# Mutating a nanobody against a Campylobacter DUF1273 protein

The surface that this nanobody covered on its target, a DUF1273 domain-containing protein from Campylobacter, was mostly helical, with glutamates and lysines lying beside a patch of hydrophobic side chains. All structures and effects on binding described here came from computation, not experiment.

Target sequence: MVIALTGHVKVKKALNKTTHPNIETNEEAFEVLEKLIIETINNNFHDNENLVFVSGMAKGADEIFALIAMKMKKKLILCIPNKISWHKSRGADRYDEILNYENVEIKEIKKDYNGGNFYYGYFARNQAMVDLIDDDGALLAFHRYDSGGVVDTIRRAKKANKKIIEF

Starting nanobody: QVQLVESGGGLVQAGGSLRLSCAASGFTFSLYRMHWYRQAPGKEREWVAAISPLGIFIHYADSVKGRFTISRDNAKNTVYLQMNSLKPEDTAVYYCNVRDIVSLPKPDNYWGQGTQVTVSA

Backbone model:
């Protein structure tokens, strides 16, 4: 079972706008998201001995999802836009810790950006994550407001007829 | 019903170590942030440490940073406090606590009966 996540970089904003208006710090927000993701997994996947996590390594929700996979001792696939040297300063805060996880598979997702538009790397990364989702898996979507990345990944998953669990 | 049972307290000389355990039951332990608190005689209960549901986030009071380590084993429904370099000021009853971070103010707030830690000079 392969599960991927799409979700907001600005986790506190997303929670404040919807279900948790009184969260004061980003760290409180990340802990709430940790709980929400665990609940979503437990409610939708049986005891998950063969669960595989796919993270895009962005800040916020992508990072929390990767860290959850590590703590649950599950296989983690990283879909990295362009290459690590480019994305590391733009992505997760605990990037090197996640890269050093023993049960990690790294996929650098390159697109022909013709020397200029690195944002095509993000779209290519989103498609690669969706392609990895198998018939028993799903896209977990932390979708609280419309943002380009979350909407793009959801649209790709719908086009590919993948299961989507919004939370 | 929620139960929290602390153990591992005792008498130790200054500079020594103790490991406290808190066995939890009656709730889905892996979904909840866990805390240690302590209360010295005649003083208010003070927060010591916290650990998030999977241990991704860990926090300490300034008075114990570098000396105490909180951990958890979700397979055993147990939270631990490793206390090193103990000082007489650490003498207190130590309590395990669970509450939902989302429930503010904290109406679902449960405590153990505590375990005594005594640090002699």
């Amino acid at each position: 079972m392969v599960i991927a996540l799409t979700g907001h970089v600005k986790v506190k904003k997303a929670l404040n706008k919807t279900t948790h208006p009184n969260i004061e710090t980003n760290e409180e927000a990340f802990e709430v998201l940790e709980k929400l993701i665990i609940e979503t997994i437990n409610n939708n996947f049986h005891d998950n001995e063969n669960l595989v996590f796919v993270s895009g390594m962005a800040k916020g929700a992508d990072e929390i999802f990767a860290l959850i996979a590590m703590k649950m001792k599950k296989k983690l696939i990283l879909c990295i836009p362009n290459k690590i040297s480019w994305h590391k300063s733009r992505g997760a805060d605990r990037y090197d810790e996640i890269l050093n996880y023993e049960n990690v598979e790294i996929k650098e997702i390159k697109k022909d950006y013709n020397g200029g538009n690195f944002y095509y790397g993000y779209f290519a990364r989103n498609q690669a994550m969706v392609d990895l989702i198998d018939d028993d898996g799903a896209l977990l979507a932390f979708h609280r407001y419309d943002s380009g990345g979350v909407v793009d990944t959801i649209r790709r998953a719908k086009k590919a007829n993948k299961k989507i669990i919004e939370f | 019903q929620v139960q929290l049972v602390e153990s591992g307290g005792g008498l130790v000389q200054a500079g020594g170590s103790l490991r406290l355990s808190c066995a939890a039951s009656g709730f889905t332990f892996s979904l909840y942030r866990m805390h240690w608190y302590r209360q010295a005689p005649g003083k208010e209960r003070e927060w010591v440490a916290a650990i998030s549901p999977l241990g991704i986030f860990i926090h300490y009071a300034d008075s114990v940073k570098g000396r105490f380590t909180i951990s958890r084993d979700n397979a055993k429904n147990t939270v631990y406090l490793q206390m090193n370099s103990l000082k007489p000021e650490d003498t207190a009853v130590y309590y395990c606590n669970v509450r939902d971070i989302v429930s503010l103010p904290k109406p679902d707030n449960y405590w153990g009966q505590g375990t005594q830690v005594t640090v002699s000079a």

Residues are numbered sequentially along each chain, not by an antibody convention. In the nanobody's CDR1 loop, L31 rested on target I38 and E39, and R33 paired with target E31. CDR2 laid L54, I56 and F57 across a region that included target F30, I38, I64, L67 and I68. In CDR3, D100 formed a salt bridge with target K35.

Each mutant was built on, and compared with, the best design so far, called the template. Mutations always refer to the nanobody.

## R33K

Replacing arginine with lysine at position 33 was predicted to be beneficial. Both residues formed a salt bridge with target E31, but the lysine also packed against that glutamate. Its slimmer side chain may have fitted more closely while preserving the charge pair. R33K entered the template.

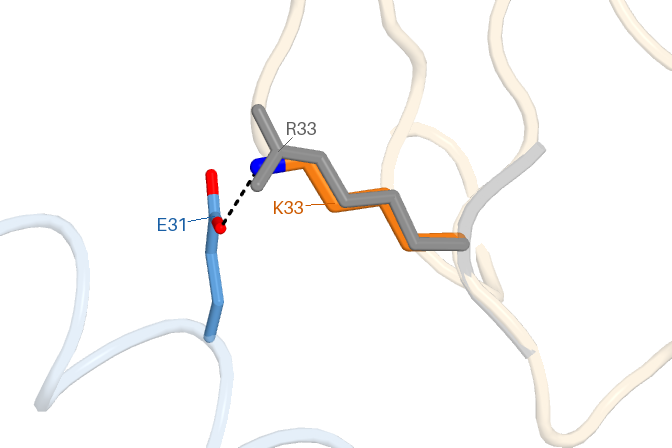
R33K beside target E31, with the old side chain in gray, the new one in orange and the target in blue. The close-ups each come from a single predicted structure, whose polar contacts are dashed; only those that persist from model to model count as bonds in the text.

## S30A+L31M+S52N

The combination S30A+L31M+S52N was computed to be strongly unfavorable. In the template, S30 grazed target I38, L31 lay against target I38 and E39, and S52 hydrogen-bonded to target E34. The mutant could not be placed reliably on the target. Asparagine may have been too long to reproduce the serine's bond, although no single mutation could be blamed.

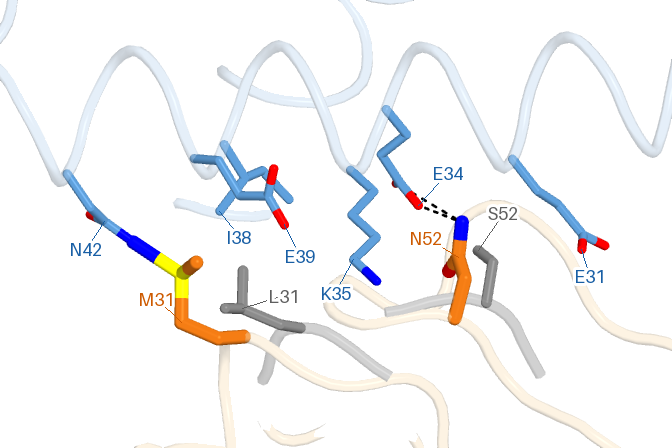
L31M and S52N among target E31, E34, K35, I38, E39 and N42.

## I56V

Shortening a CDR2 side chain with I56V was expected to hurt. Valine retained the packing against target E34, L67 and I68 and the backbone hydrogen bond to target R94, but it no longer reached target K71. A new contact between nanobody L54 and target M72 apparently did not compensate. Isoleucine's extra carbon probably filled this largely hydrophobic site better.

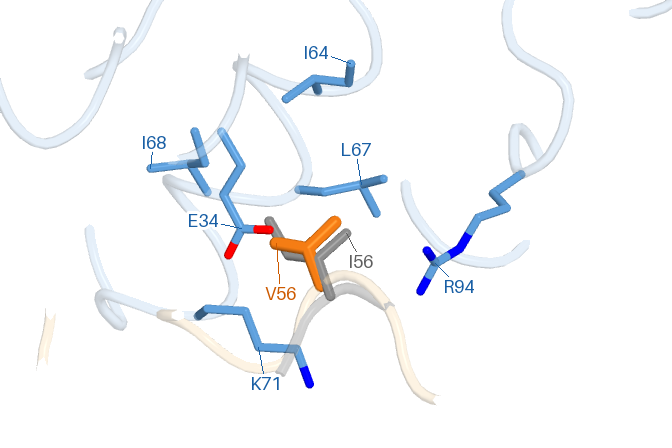
I56V with target E34, I64, L67, I68, K71 and R94.

## H59V

H59V, further along CDR2, was predicted to be deleterious. The histidine had leaned on target E27 and hydrogen-bonded to both it and target E31, whereas valine made no lasting contact. A short hydrocarbon side chain cannot donate a hydrogen bond to a glutamate, which likely explained the loss.

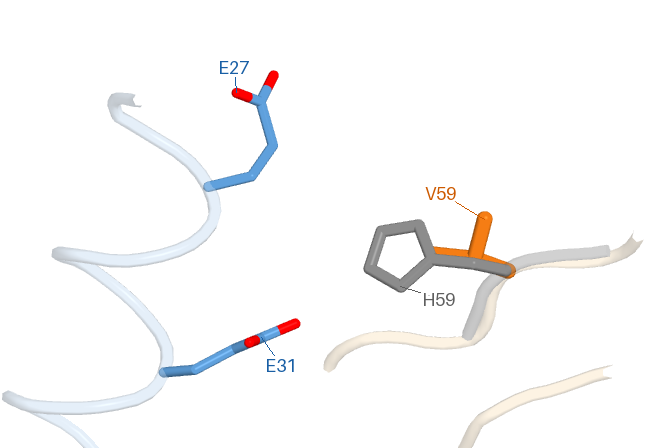
H59V opposite target E27 and E31.

## L54R+F57Y+D100S

Together, L54R+F57Y+D100S were expected to hurt badly. Nanobody L54 had nestled against target I38, I68 and K71, and F57 against target E27, F30, E31 and I64, while D100 only brushed target K35 in this template. No dependable complex emerged for the mutant. Adding a charge and a hydroxyl near the hydrophobic patch was one plausible cause.

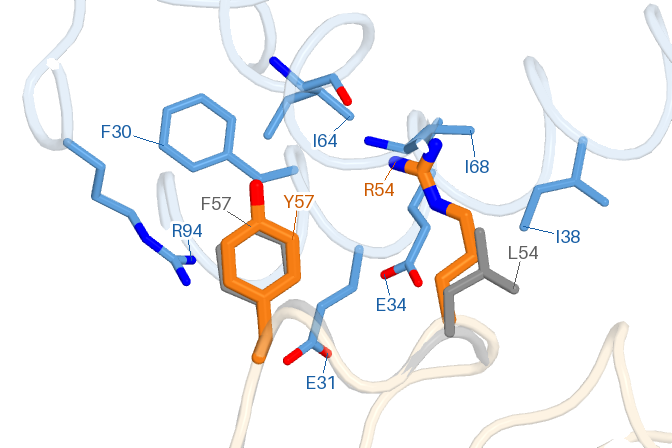
F57Y and L54R, overlaid on the template's pose, with target F30, E31, E34, I38, I64, I68 and R94.

## K33R+G55F+I56L

K33R+G55F+I56L was computed to be highly unfavorable, and its position on the target was uncertain. It undid the earlier lysine substitution facing target E31 and changed the branching of the side chain against target L67 and I68. It also put a large ring on G55, which had skimmed target E34 and K71. Glycine permits backbone shapes that other residues resist, so the loop may have been distorted.

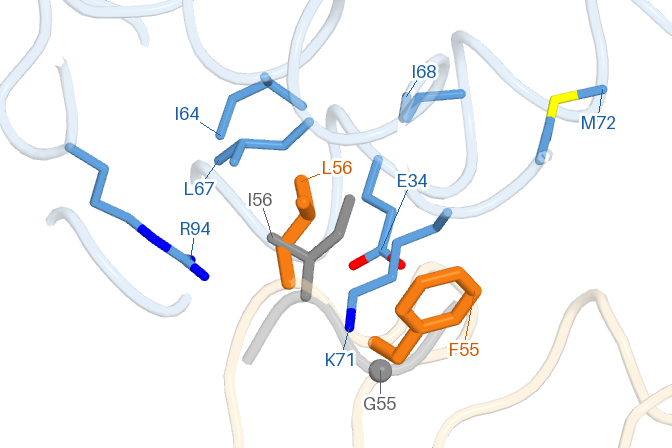
I56L and G55F, superimposed on the template's pose, near target E34, I64, L67, I68, K71, M72 and R94.

## P53L+V102L+S103V

The mutant P53L+V102L+S103V was predicted to be roughly neutral. Leucine at 53 kept the proline's contact with target E34 and added target K35 and I38, while L102 exchanged target K35 for H20 and V32. However, position 103 lost its faint touch on target K35, and nanobody L31 came away from target I38. Gains and losses may have cancelled, and the template stayed unchanged.

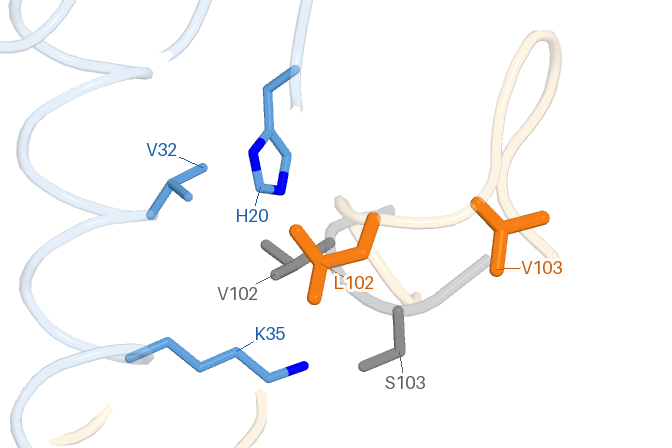
V102L and S103V with target H20, V32 and K35.

## Y32K+G55R+D100Q

Introducing Y32K+G55R+D100Q was predicted to be severely deleterious. The original residues had made only glancing contacts, Y32 and D100 with target K35 and G55 with target E34 and K71, so lost contacts explained little. The mutant had no trustworthy bound arrangement. Added positive charge near the target's lysines, or the loss of glycine, could have contributed.

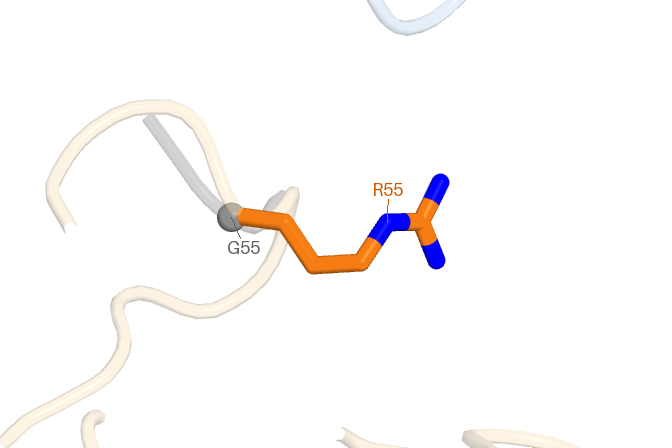
G55R, with no target residue near enough to be drawn.

## L54V+V102L+L104P

L54V+V102L+L104P was computed to be favorable. Valine at 54 preserved the backbone hydrogen bond to target E34 and the packing against target I38 and K71, while trading contact with target I68 for packing against E34. In CDR3, position 102 moved from target K35 to E28 and V32, and position 104 remained without a stable contact.

Elsewhere, nanobody S103 settled against target K35, and I56 lost target K71. A better seating of CDR3 may have contributed, but the credit could not be divided. All three mutations joined R33K in the template.

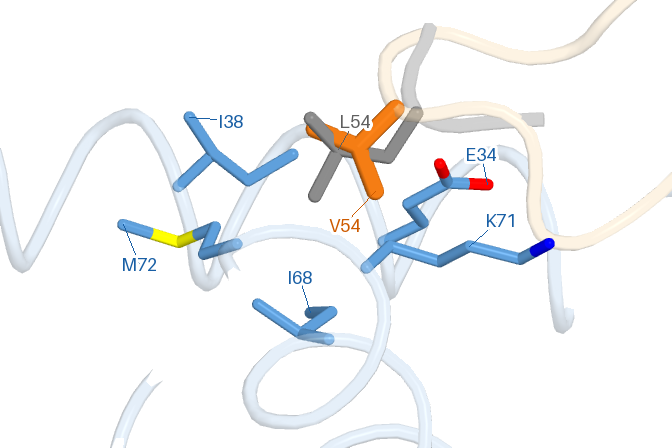
L54V beside target E34, I38, I68, K71 and M72.

## K33Y+V54Y+I56L

K33Y+V54Y+I56L was expected to hurt considerably, and it yielded no reliable placement. Tyrosine at 33 could not supply the lysine's salt bridge to target E31. The other tyrosine may have crowded the valine's site by target I38 and K71, while leucine at 56 offered a different shape to target L67 and I68.

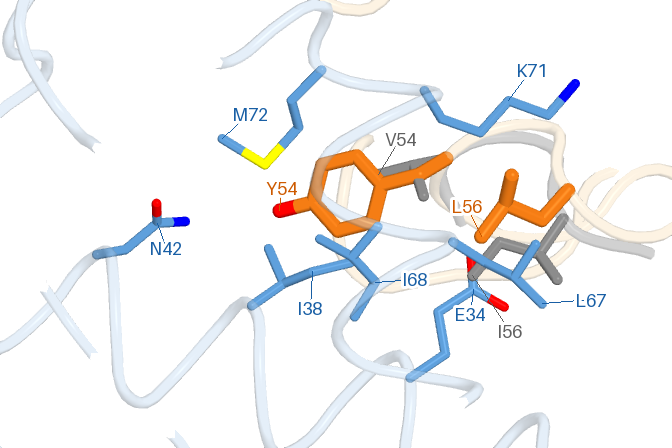
V54Y and I56L, laid over the template's pose, with target E34, I38, N42, L67, I68, K71 and M72.

## S30Y+Y32P+S103P

The set S30Y+Y32P+S103P was computed to be very unfavorable. Tyrosine at 30 pressed against target I38 and N42, which serine had scarcely reached, but neither proline maintained its predecessor's contact with target K35. The nanobody also lost the D100 salt bridge to target K35, and the packing of L31 and L102 against target I38 and E28, respectively. Such scattered losses suggested altered loop shapes, possibly imposed by the prolines.

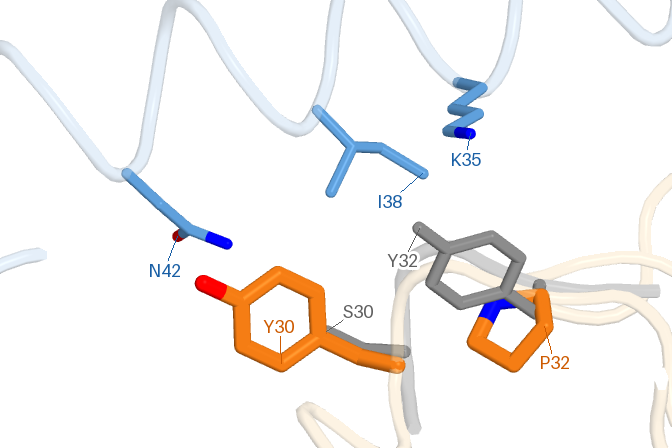
S30Y and Y32P near target K35, I38 and N42.

## P53L

On its own, P53L was predicted to be deleterious. Where proline had rested only on target E34, leucine also reached target K35 and I38 and made a backbone hydrogen bond to E34. Nanobody I56 gained target I64 and K71 as well. In CDR3, however, L102 lost target E28 and S103 lost target K35.

Both mutants containing P53L thus gained contacts locally and lost others elsewhere, hinting that leucine shifted how the loops sat.

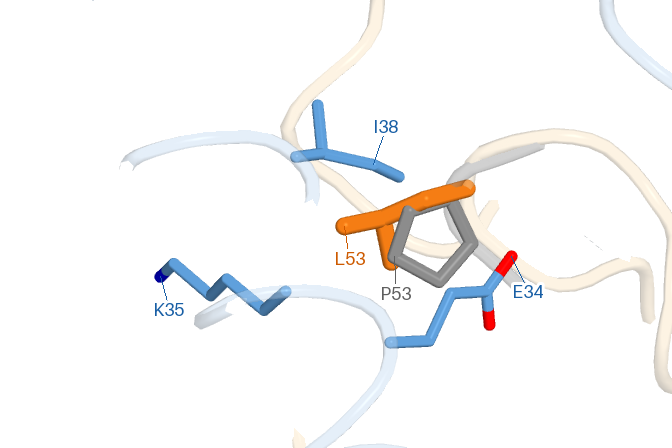
P53L against target E34, K35 and I38.

## S52Y+P53M+F57L

Remodelling CDR2 with S52Y+P53M+F57L was expected to hurt greatly. It replaced the serine that hydrogen-bonded to target E34, the rigid proline beside it, and the ring that covered target F30 and I64. With no credible bound structure, the cause remained open, though excess bulk at 52 and too little at 57 were both possible.

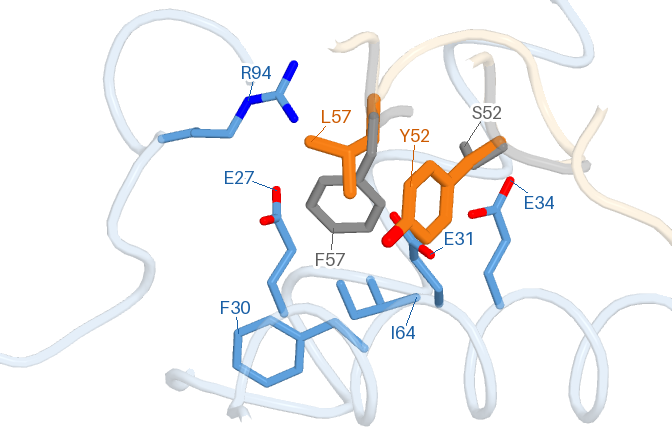
F57L and S52Y, placed on the template's pose, with target E27, F30, E31, E34, I64 and R94.

## S52F+I56T+D100E

S52F+I56T+D100E was predicted to be strongly deleterious, and its binding geometry was unresolved. Phenylalanine removed the hydroxyl that had bonded to target E34, threonine brought polarity to the position facing target L67 and I68, and glutamate lengthened the side chain paired with target K35. Any of these might have disturbed the fit.

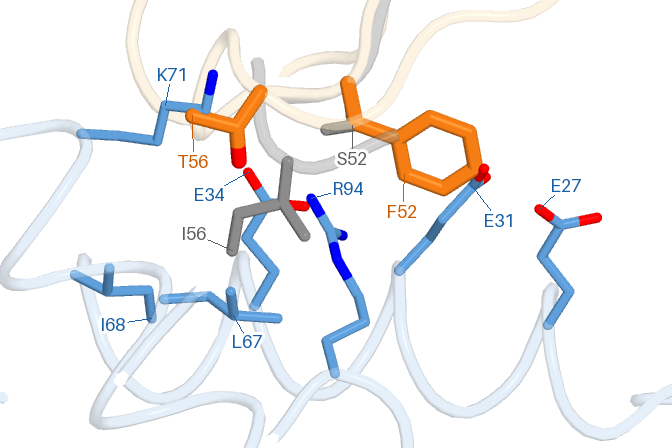
I56T and S52F, overlaid on the template's pose, among target E27, E31, E34, L67, I68, K71 and R94.

## M34P+I101V

The pair M34P+I101V was computed to be strongly favorable. Isoleucine at 101 had made no persistent contact in the template, whereas the smaller valine tucked against target E31, V32 and K35. Nanobody position 34 had no stable target contact before or after, so any effect of the proline was probably indirect.

Nanobody S52 also gained packing against target E31, G55 a backbone hydrogen bond to target E34, and L102 a contact with target I23, although S103 left target K35. The loops may have settled more closely, but neither mutation was tested alone. Both were kept.

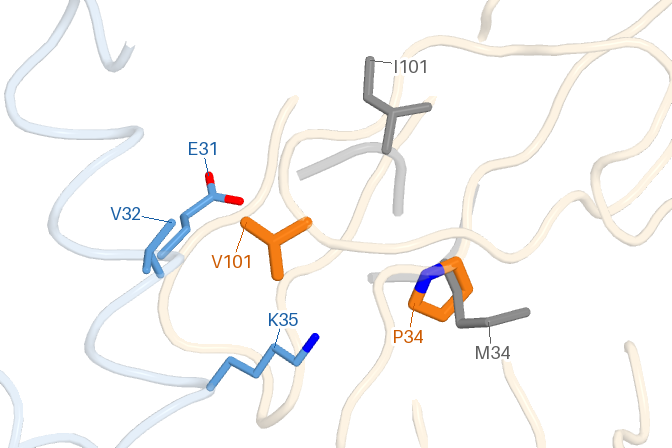
I101V and M34P with target E31, V32 and K35, the previous nanobody laid onto the new pose.

## The resulting design and the target's preferences

The best design carried R33K+M34P+L54V+I101V+V102L+L104P. It was predicted to be far better than the starting nanobody, and its interface was modelled with confidence.

Final nanobody: QVQLVESGGGLVQAGGSLRLSCAASGFTFSLYKPHWYRQAPGKEREWVAAISPVGIFIHYADSVKGRFTISRDNAKNTVYLQMNSLKPEDTAVYYCNVRDVLSPPKPDNYWGQGTQVTVSA

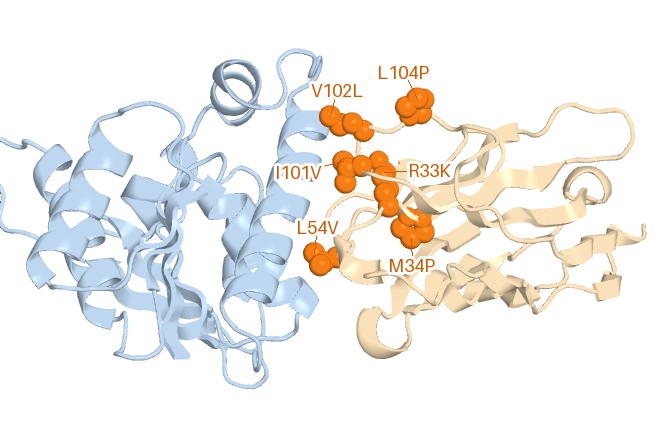
The final complex, with the target in pale blue, the nanobody in pale orange and side chains that differ from the start as orange spheres.

The predictions favored polar partners for the target's charged residues: lysine at 33 for target E31, a small hydrogen-bonding serine at 52 for target E34, histidine at 59 for target E27, and aspartate at 100 for target K35. Over the hydrophobic patch they favored a nanobody with L31, V54, I56 and aromatic F57, with P53 and G55 retained in the loop. In CDR3, the preferred design set compact V101 and longer L102 around target V32. Single mutations supported the choices at 33, 53, 56 and 59, while the rest were inferred from combinations.

The predictions argued against shortening I56, removing the hydrogen-bond donor at 59, or exchanging P53 for leucine. More tentatively, they disfavored larger residues at 52, aromatic or positively charged ones at 54 and 55, and prolines at nanobody positions 32 and 103.